Client: How does a nanobody grip a helical surface where greasy side chains lie beside charged ones? My target is a probable GTP pyrophosphokinase from Rhodobacterales, possibly just one domain of it.

Target: MGQIGKAFELALAAHAGQSDRAGAPYIGHVARVAASIPDGPDAETAQVVALLHDVVEDTDVTLETIEREFGPGIAATVDALTHREDEPPEDYHARIKADPLAITVKCADLEDNSDPARLAVLPDVTRKRLEQKYAATRAALEE

Starting nanobody: DVQLVESGGGLVQPGGSLRLSCAASESSIKDDIMAWYRQGPGEQRELVAVILPDGRTIYADSVKGRFTISRDNAKNMVYLLMSNLRPEDTAVYYCNRLGGEPWGQGTQVTVSS

The two are predicted to dock like this:
């Protein structure tokens, strides 16, 4: 089984029963992020990371499992994208910025999260808070 | 609940083309992530291409640039256009919802010189 297929199956199982903020199945967000990765020499690896980018943060999947199934490179990039409890935002953003593949995936993640159609269905307070958060994150990554 | 029937396979020479069809019935697939898989002789079934409800696609590296997945939601259909076929593309091809079961009978593609 190819790496993209393995990543899809793991993500589908891990995110089973999870919903995004708009109530849609979480796997849809994951798939859209992967589908948004630009063509290029690293695209397949970036797509694998995109499929896995929230499994450690949001499920009981471990970085050890990711490393065993996908290798240390993919595991390191998933780790870079995994926000740690009590981690200041600037430290988290610094870890992402140190990994060019993580930057690629995080930008696709922000683009999907910032989709006006997805944000428009949220209560105004939540929408404005998220818009500010995503703008701040984008600005931090561009520094 | 959804019934999926694959068709369009056959014998083709290297460099040739085929178009596979996946007809869905009993339920609409318009909101589903759909995929083509293949299983070669003695091999595990592997993902080939994925298409999202909005039409965006993801391809396995081995077929990127040669295969095109598409969908027609009005007809409840998914397609796989295969171009520049190689002997290693020989397999039974299956259509399913991503993560779905059960599997249909598939359609055999044989690429032989």

Consultant: It has to bury the greasy parts without stranding the charges. Numbering sequentially along each chain, the binder's framework L47, CDR2 V50 and I58, and CDR3 L98 surround target F8, while binder L52 and R56 lie against target R32. Every structure and outcome here, however plausible, is computed rather than measured.

Client: Is binding gained or reduced with L52V/Y59I in CDR2?

Consultant: Neither; predicted binding is about the same, so the parent sequence stays. The shorter V52 keeps target R32 and trades A31 for A35, while position 59 remains peripheral. Neither large side chain seems essential.

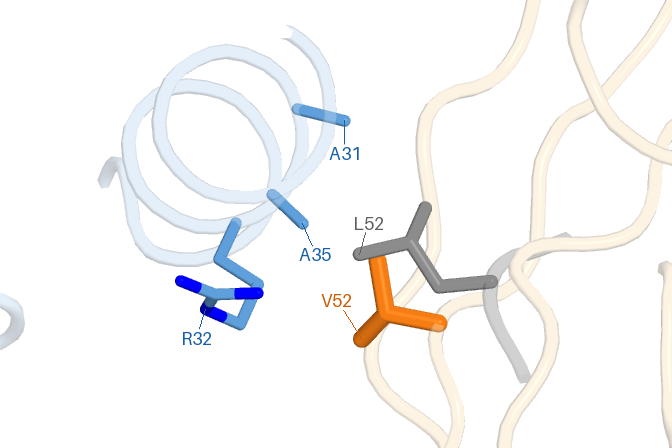
L52V beside target A31, R32 and A35, with the old side chain gray, the new one orange and target residues blue. Dashes in these pictures mark polar contacts in a single prediction; the text goes by what most predictions agree on, which may be fewer bonds.

Client: How does T57V/G99A alter recognition of the target?

Consultant: Predicted recognition is essentially unchanged, and neither mutation is kept. Before and after, CDR2 position 57 only grazes target A35, and CDR3 position 99 target L12. Binder K64 loses a salt bridge to target D39 at no evident cost.

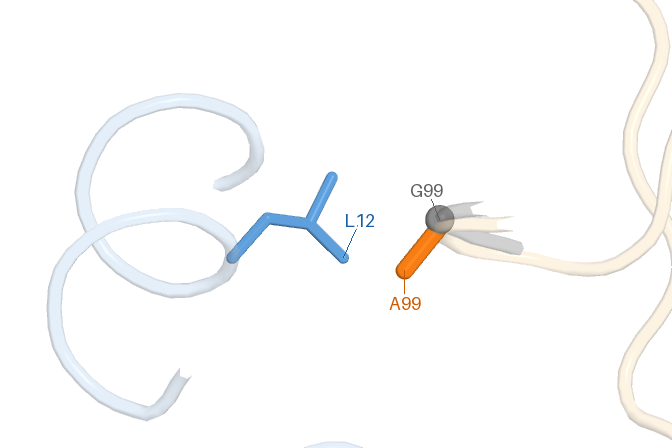
G99A near target L12, with the old binder overlaid on the new pose.

Client: Does the I58L/L98V mutant bind less well than the parent sequence?

Consultant: No, it is predicted to bind better and becomes the parent sequence. L58 gives up target F8 and A35 but reaches Q47 and L51, retaining I4 and A34. The smaller V98 still meets target F8. The hydrophobic fit may be better, though neither mutation can claim sole credit.

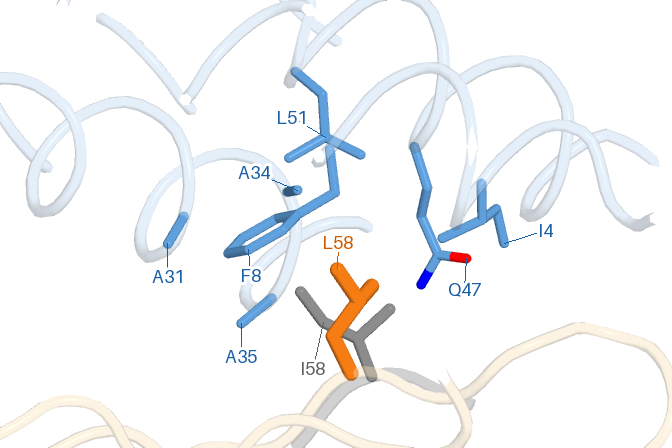
I58L among target I4, F8, A31, A34, A35, Q47 and L51.

Client: Does I33V/V98L improve binding, or is it a liability?

Consultant: It's a serious liability in the model, and is dropped. Shortening CDR1 residue 33 removes its contact with target G28, while L98 touches target I27 as well as F8. Lost reach at 33 or extra bulk at 98 could be responsible.

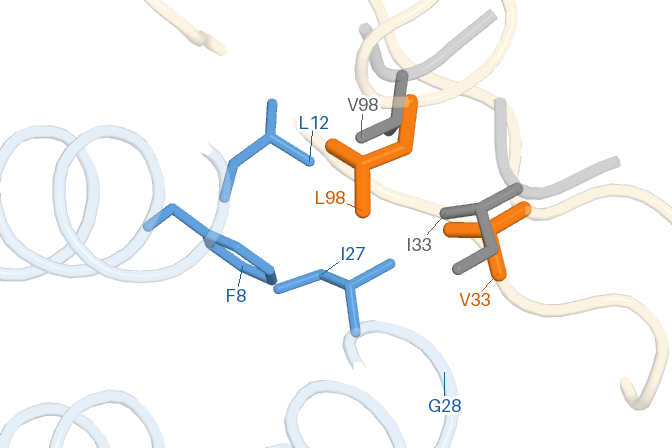
V98L and I33V with target F8, L12, I27 and G28.

Client: How would binding shift with L58I/Y59N/V98Q/G99N?

Consultant: It would probably not shift, so the parent sequence stands. I58 moves onto target A31 and A35, Q98 leaves target F8 for I27, and both asparagines contribute little contact. Framework Y37 gains a hydrogen bond to target E9, perhaps offsetting lost hydrophobic contact.

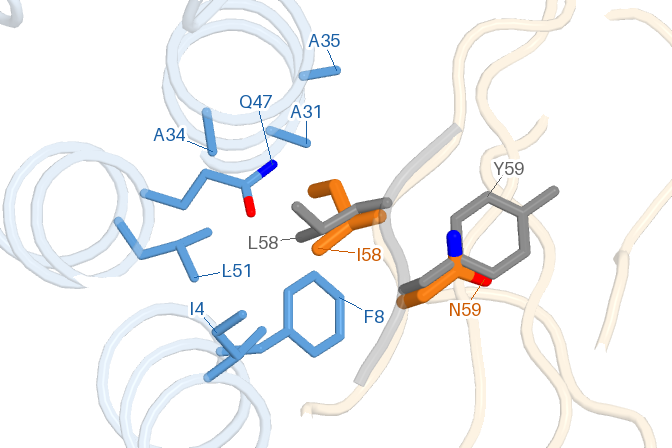
L58I and Y59N with target I4, F8, A31, A34, A35, Q47 and L51.

Client: Would D54E/R56G/G100P be preferred over the parent sequence?

Consultant: Yes, it is predicted to bind better, and all three mutations carry forward. Binder R56 holds a positive charge beside target R32; glycine removes that likely repulsion, although it sacrifices a hydrogen bond to target S36. The longer E54 reaches R32, which D54 does not, and the bond from binder Y37 to target E9 appears again. P100 makes no lasting contact. Better charge matching is a plausible explanation.

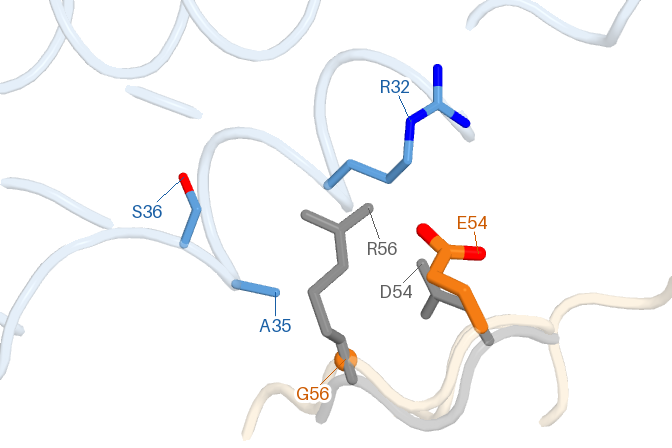
R56G and D54E near target R32, A35 and S36.

Client: Is binding gained or reduced with G56D/L58F/Y59S?

Consultant: Reduced, by prediction, so we discard it. In the parent sequence, L58 now touches only target A34; F58 adds I4, F8, A31, A35 and L51. D56 and S59 stay marginal, but binder E54 loses target R32. The ring may displace the loop, so broader contact need not mean better fit.

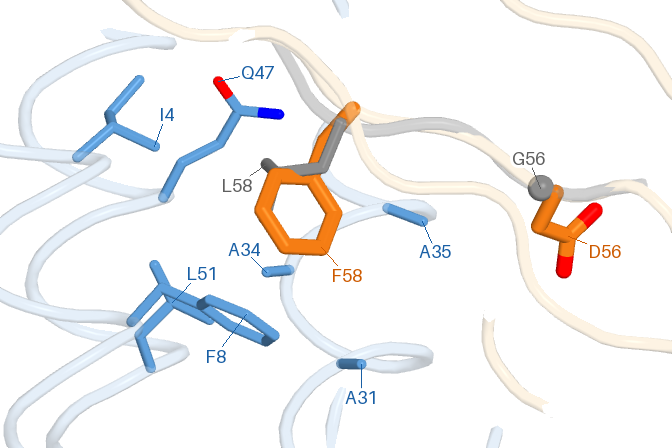
L58F and G56D with target I4, F8, A31, A34, A35, Q47 and L51.

Client: How does K30S/G99D alter recognition?

Consultant: Modelled recognition stays about level, and the parent sequence is retained. CDR1 position 30 is out of contact either way. D99 newly rests against target L12, but a carboxylate probably gains little from a leucine.

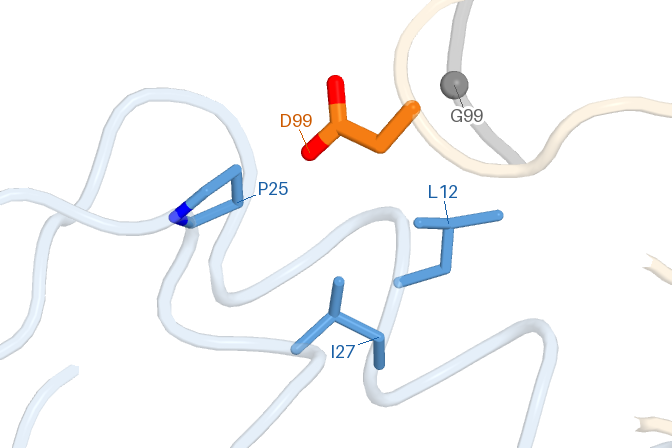
G99D near target L12, P25 and I27.

Client: Does L52Y/E54D/G56S bind less well than the parent sequence?

Consultant: Yes, far less well in the prediction, with no reliable placement on the target, so it is rejected. Tyrosine may be too large where L52 meets target A31 and R32, and the shorter D54 may miss R32. Without a dependable structure, these remain guesses.

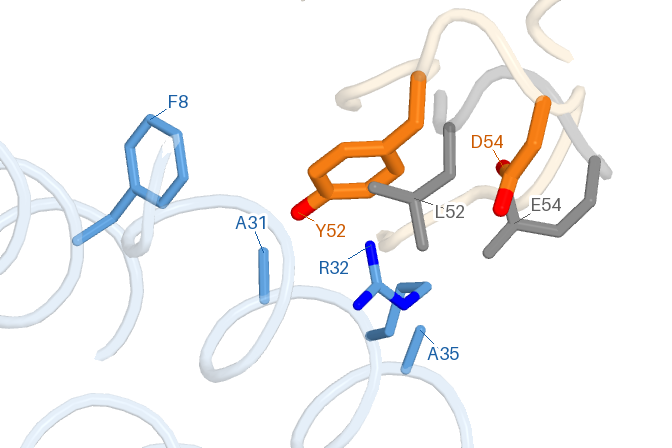
L52Y and E54D with target F8, A31, R32 and A35.

Client: Does L52Y/L58Y/Y59R/V98A improve binding, or is it a liability?

Consultant: It's a major predicted liability and is not kept. The binding arrangement is again uncertain. Two tyrosines replace leucines facing the target's A31–A34 stretch, while alanine shortens the side chain that meets target F8 and L12. Crowding and lost contact could both contribute.

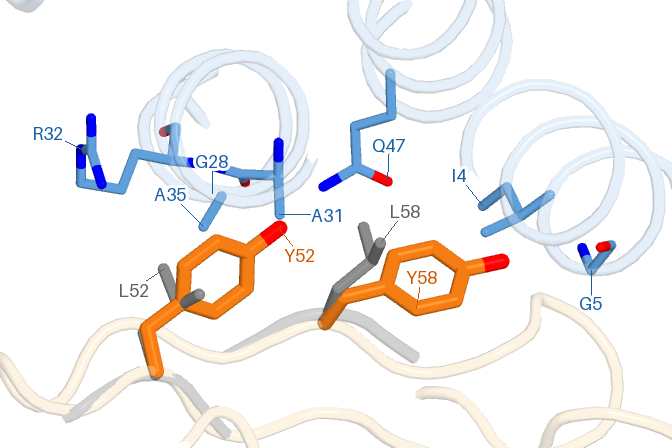
L58Y and L52Y overlaid on the earlier pose, with target I4, G5, G28, A31, R32, A35 and Q47.

Client: How would binding shift with I33L/L52T/P53D/L58I?

Consultant: It would probably strengthen, and this mutant becomes the parent sequence. L33 extends from target I27 to F8 and A31, and I58 from target A34 to A31 and A35. The compact T52 keeps target A31 and R32. Where P53 makes no contact, D53 forms a salt bridge with R32. Binder E54 also pairs with target R118, despite approaching the acidic D112 and D115. Hydrophobic fit and charge pairing seem to improve together.

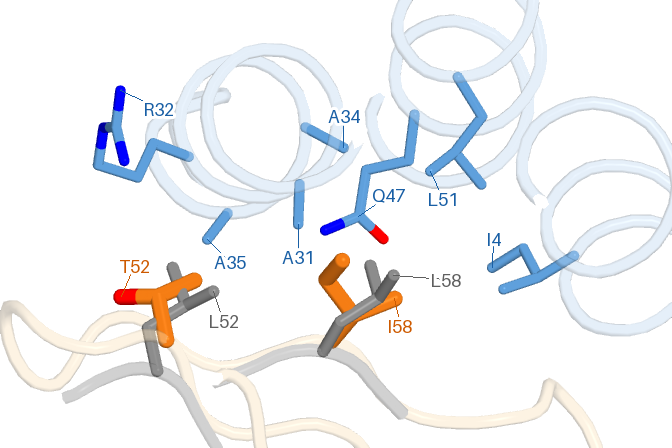
L58I and L52T with target I4, A31, R32, A34, A35, Q47 and L51.

Client: Would T52R/D53N be preferred over the parent sequence?

Consultant: No, the parent sequence is predicted to bind far better and stays. R52 hydrogen-bonds to the backbone of target R32, but neutral N53 loses the salt bridge. Binder L33 slips off target F8 and I27, and binder Y37 loses its bond to target E9. Swapping negative charge for positive beside an arginine probably upsets the fit.

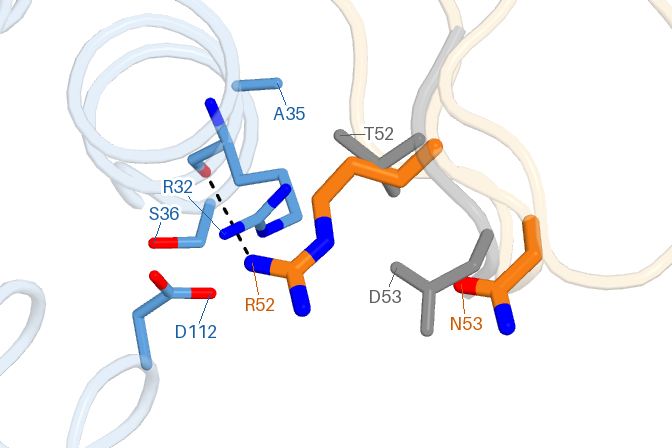
T52R and D53N near target R32, A35, S36 and D112, with the old binder overlaid on the new pose.

Client: Is binding gained or reduced with T52P/D53N/I58A/V98N?

Consultant: Sharply reduced in the model, which finds no convincing complex, so we drop it. It removes the charge that pairs with target R32 and trims hydrophobic side chains facing target A34 and F8. Proline might also distort CDR2.

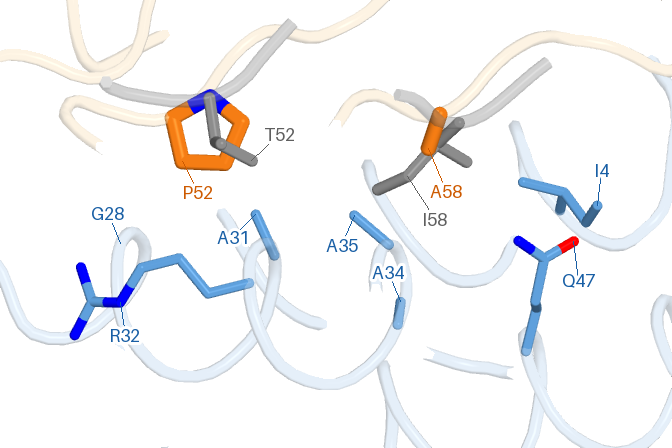
T52P and I58A with target I4, G28, A31, R32, A34, A35 and Q47.

Client: How does L33G/T52F/T57S/V98A alter recognition?

Consultant: Predicted recognition worsens greatly, and nothing is kept. No trustworthy structure emerges, but G33 and A98 plausibly leave target F8 poorly covered, while F52 puts a ring where threonine fits against target A31 and R32.

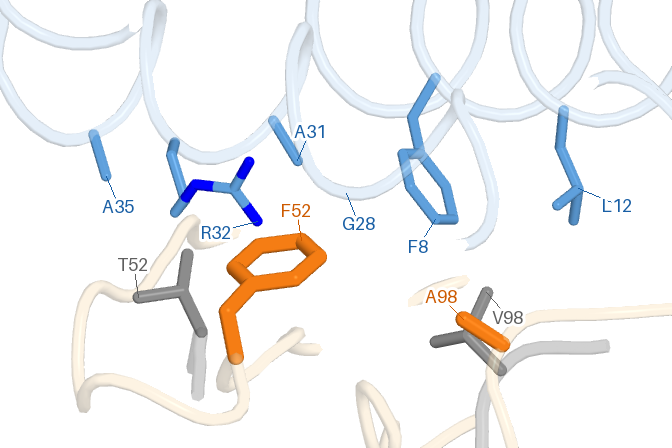
T52F and V98A with target F8, L12, G28, A31, R32 and A35.

Client: Does T52H/E54D/G56Y/Y59K bind less well than the parent sequence?

Consultant: Yes, it is expected to bind much less well and is set aside. Its position on the target is unresolved. Rings at 52 and 56 may crowd the helix carrying target R32 and A35, and D54 may fall short of target R118.

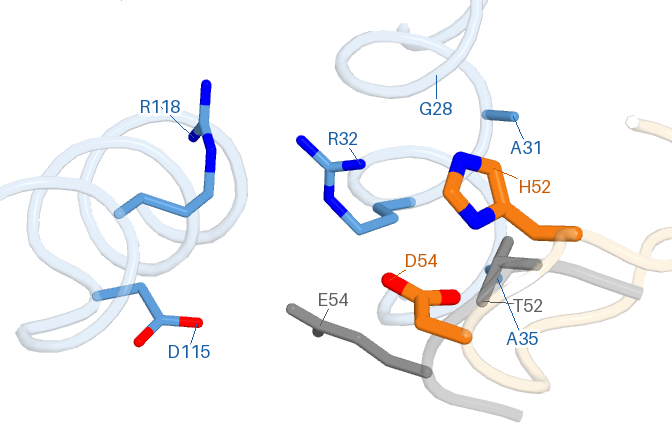
T52H and E54D with target G28, A31, R32, A35, D115 and R118.

Client: Does E54D/G56S/V98L/E101G improve binding, or is it a liability?

Consultant: It's a large liability by prediction, so the parent sequence holds. D54 still touches target R32 but loses the R118 salt bridge. L98 keeps target F8 but loses L12, and binder L33 comes away from target F8 and A31. S56 and G101 make little or no contact. Side-chain length seems to matter even when the chemistry is conserved.

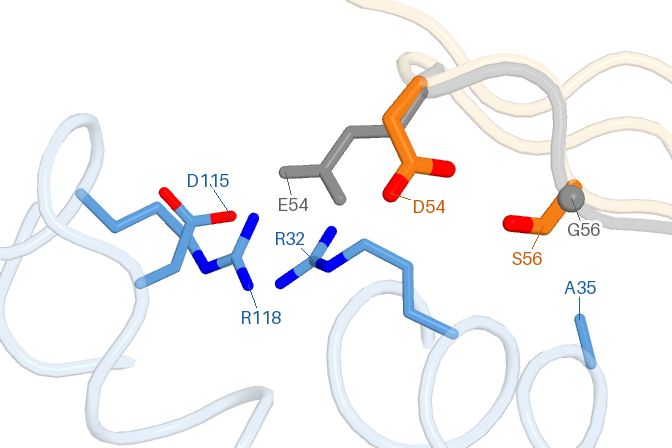
E54D and G56S with target R32, A35, D115 and R118.

Client: Which design comes out best overall?

Consultant: The one produced by I33L/L52T/P53D/L58I. It is predicted to bind far better than the start, with a confidently modelled interface. Position 58 is back to isoleucine, leaving the net mutations I33L/L52T/P53D/D54E/R56G/L98V/G100P.

Final nanobody: DVQLVESGGGLVQPGGSLRLSCAASESSIKDDLMAWYRQGPGEQRELVAVITDEGGTIYADSVKGRFTISRDNAKNMVYLLMSNLRPEDTAVYYCNRVGPEPWGQGTQVTVSS

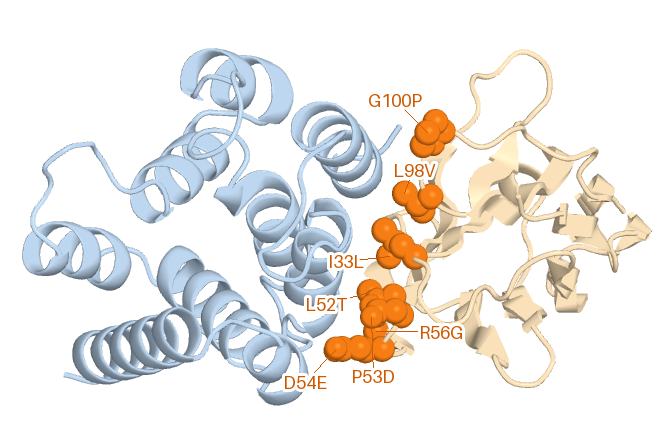
The final complex, with the target pale blue, the binder pale orange and side chains that differ from the start as orange spheres.

Client: So what does this target want from a binder?

Consultant: The predictions favor aliphatic side chains around target F8, supplied by binder L33, L47, V50 and V98, with isoleucine or leucine at 58 against the alanine-rich helix. They favor a modest side chain such as threonine at binder 52, and acids facing the target's arginines: binder D53 for R32 and the longer E54 for R118. Binder Y37 adds a hydrogen bond to target E9, while binder positions 30, 57, 59 and 99 look tolerant.

They disfavor positive charge near target R32, rings at binder 52 or 58, and shortening binder 33 or 54. Leucine or alanine in place of binder V98 also accompanies large predicted losses. Because every mutant combines mutations, these preferences are inferred from recurring patterns, and none is established for a single position.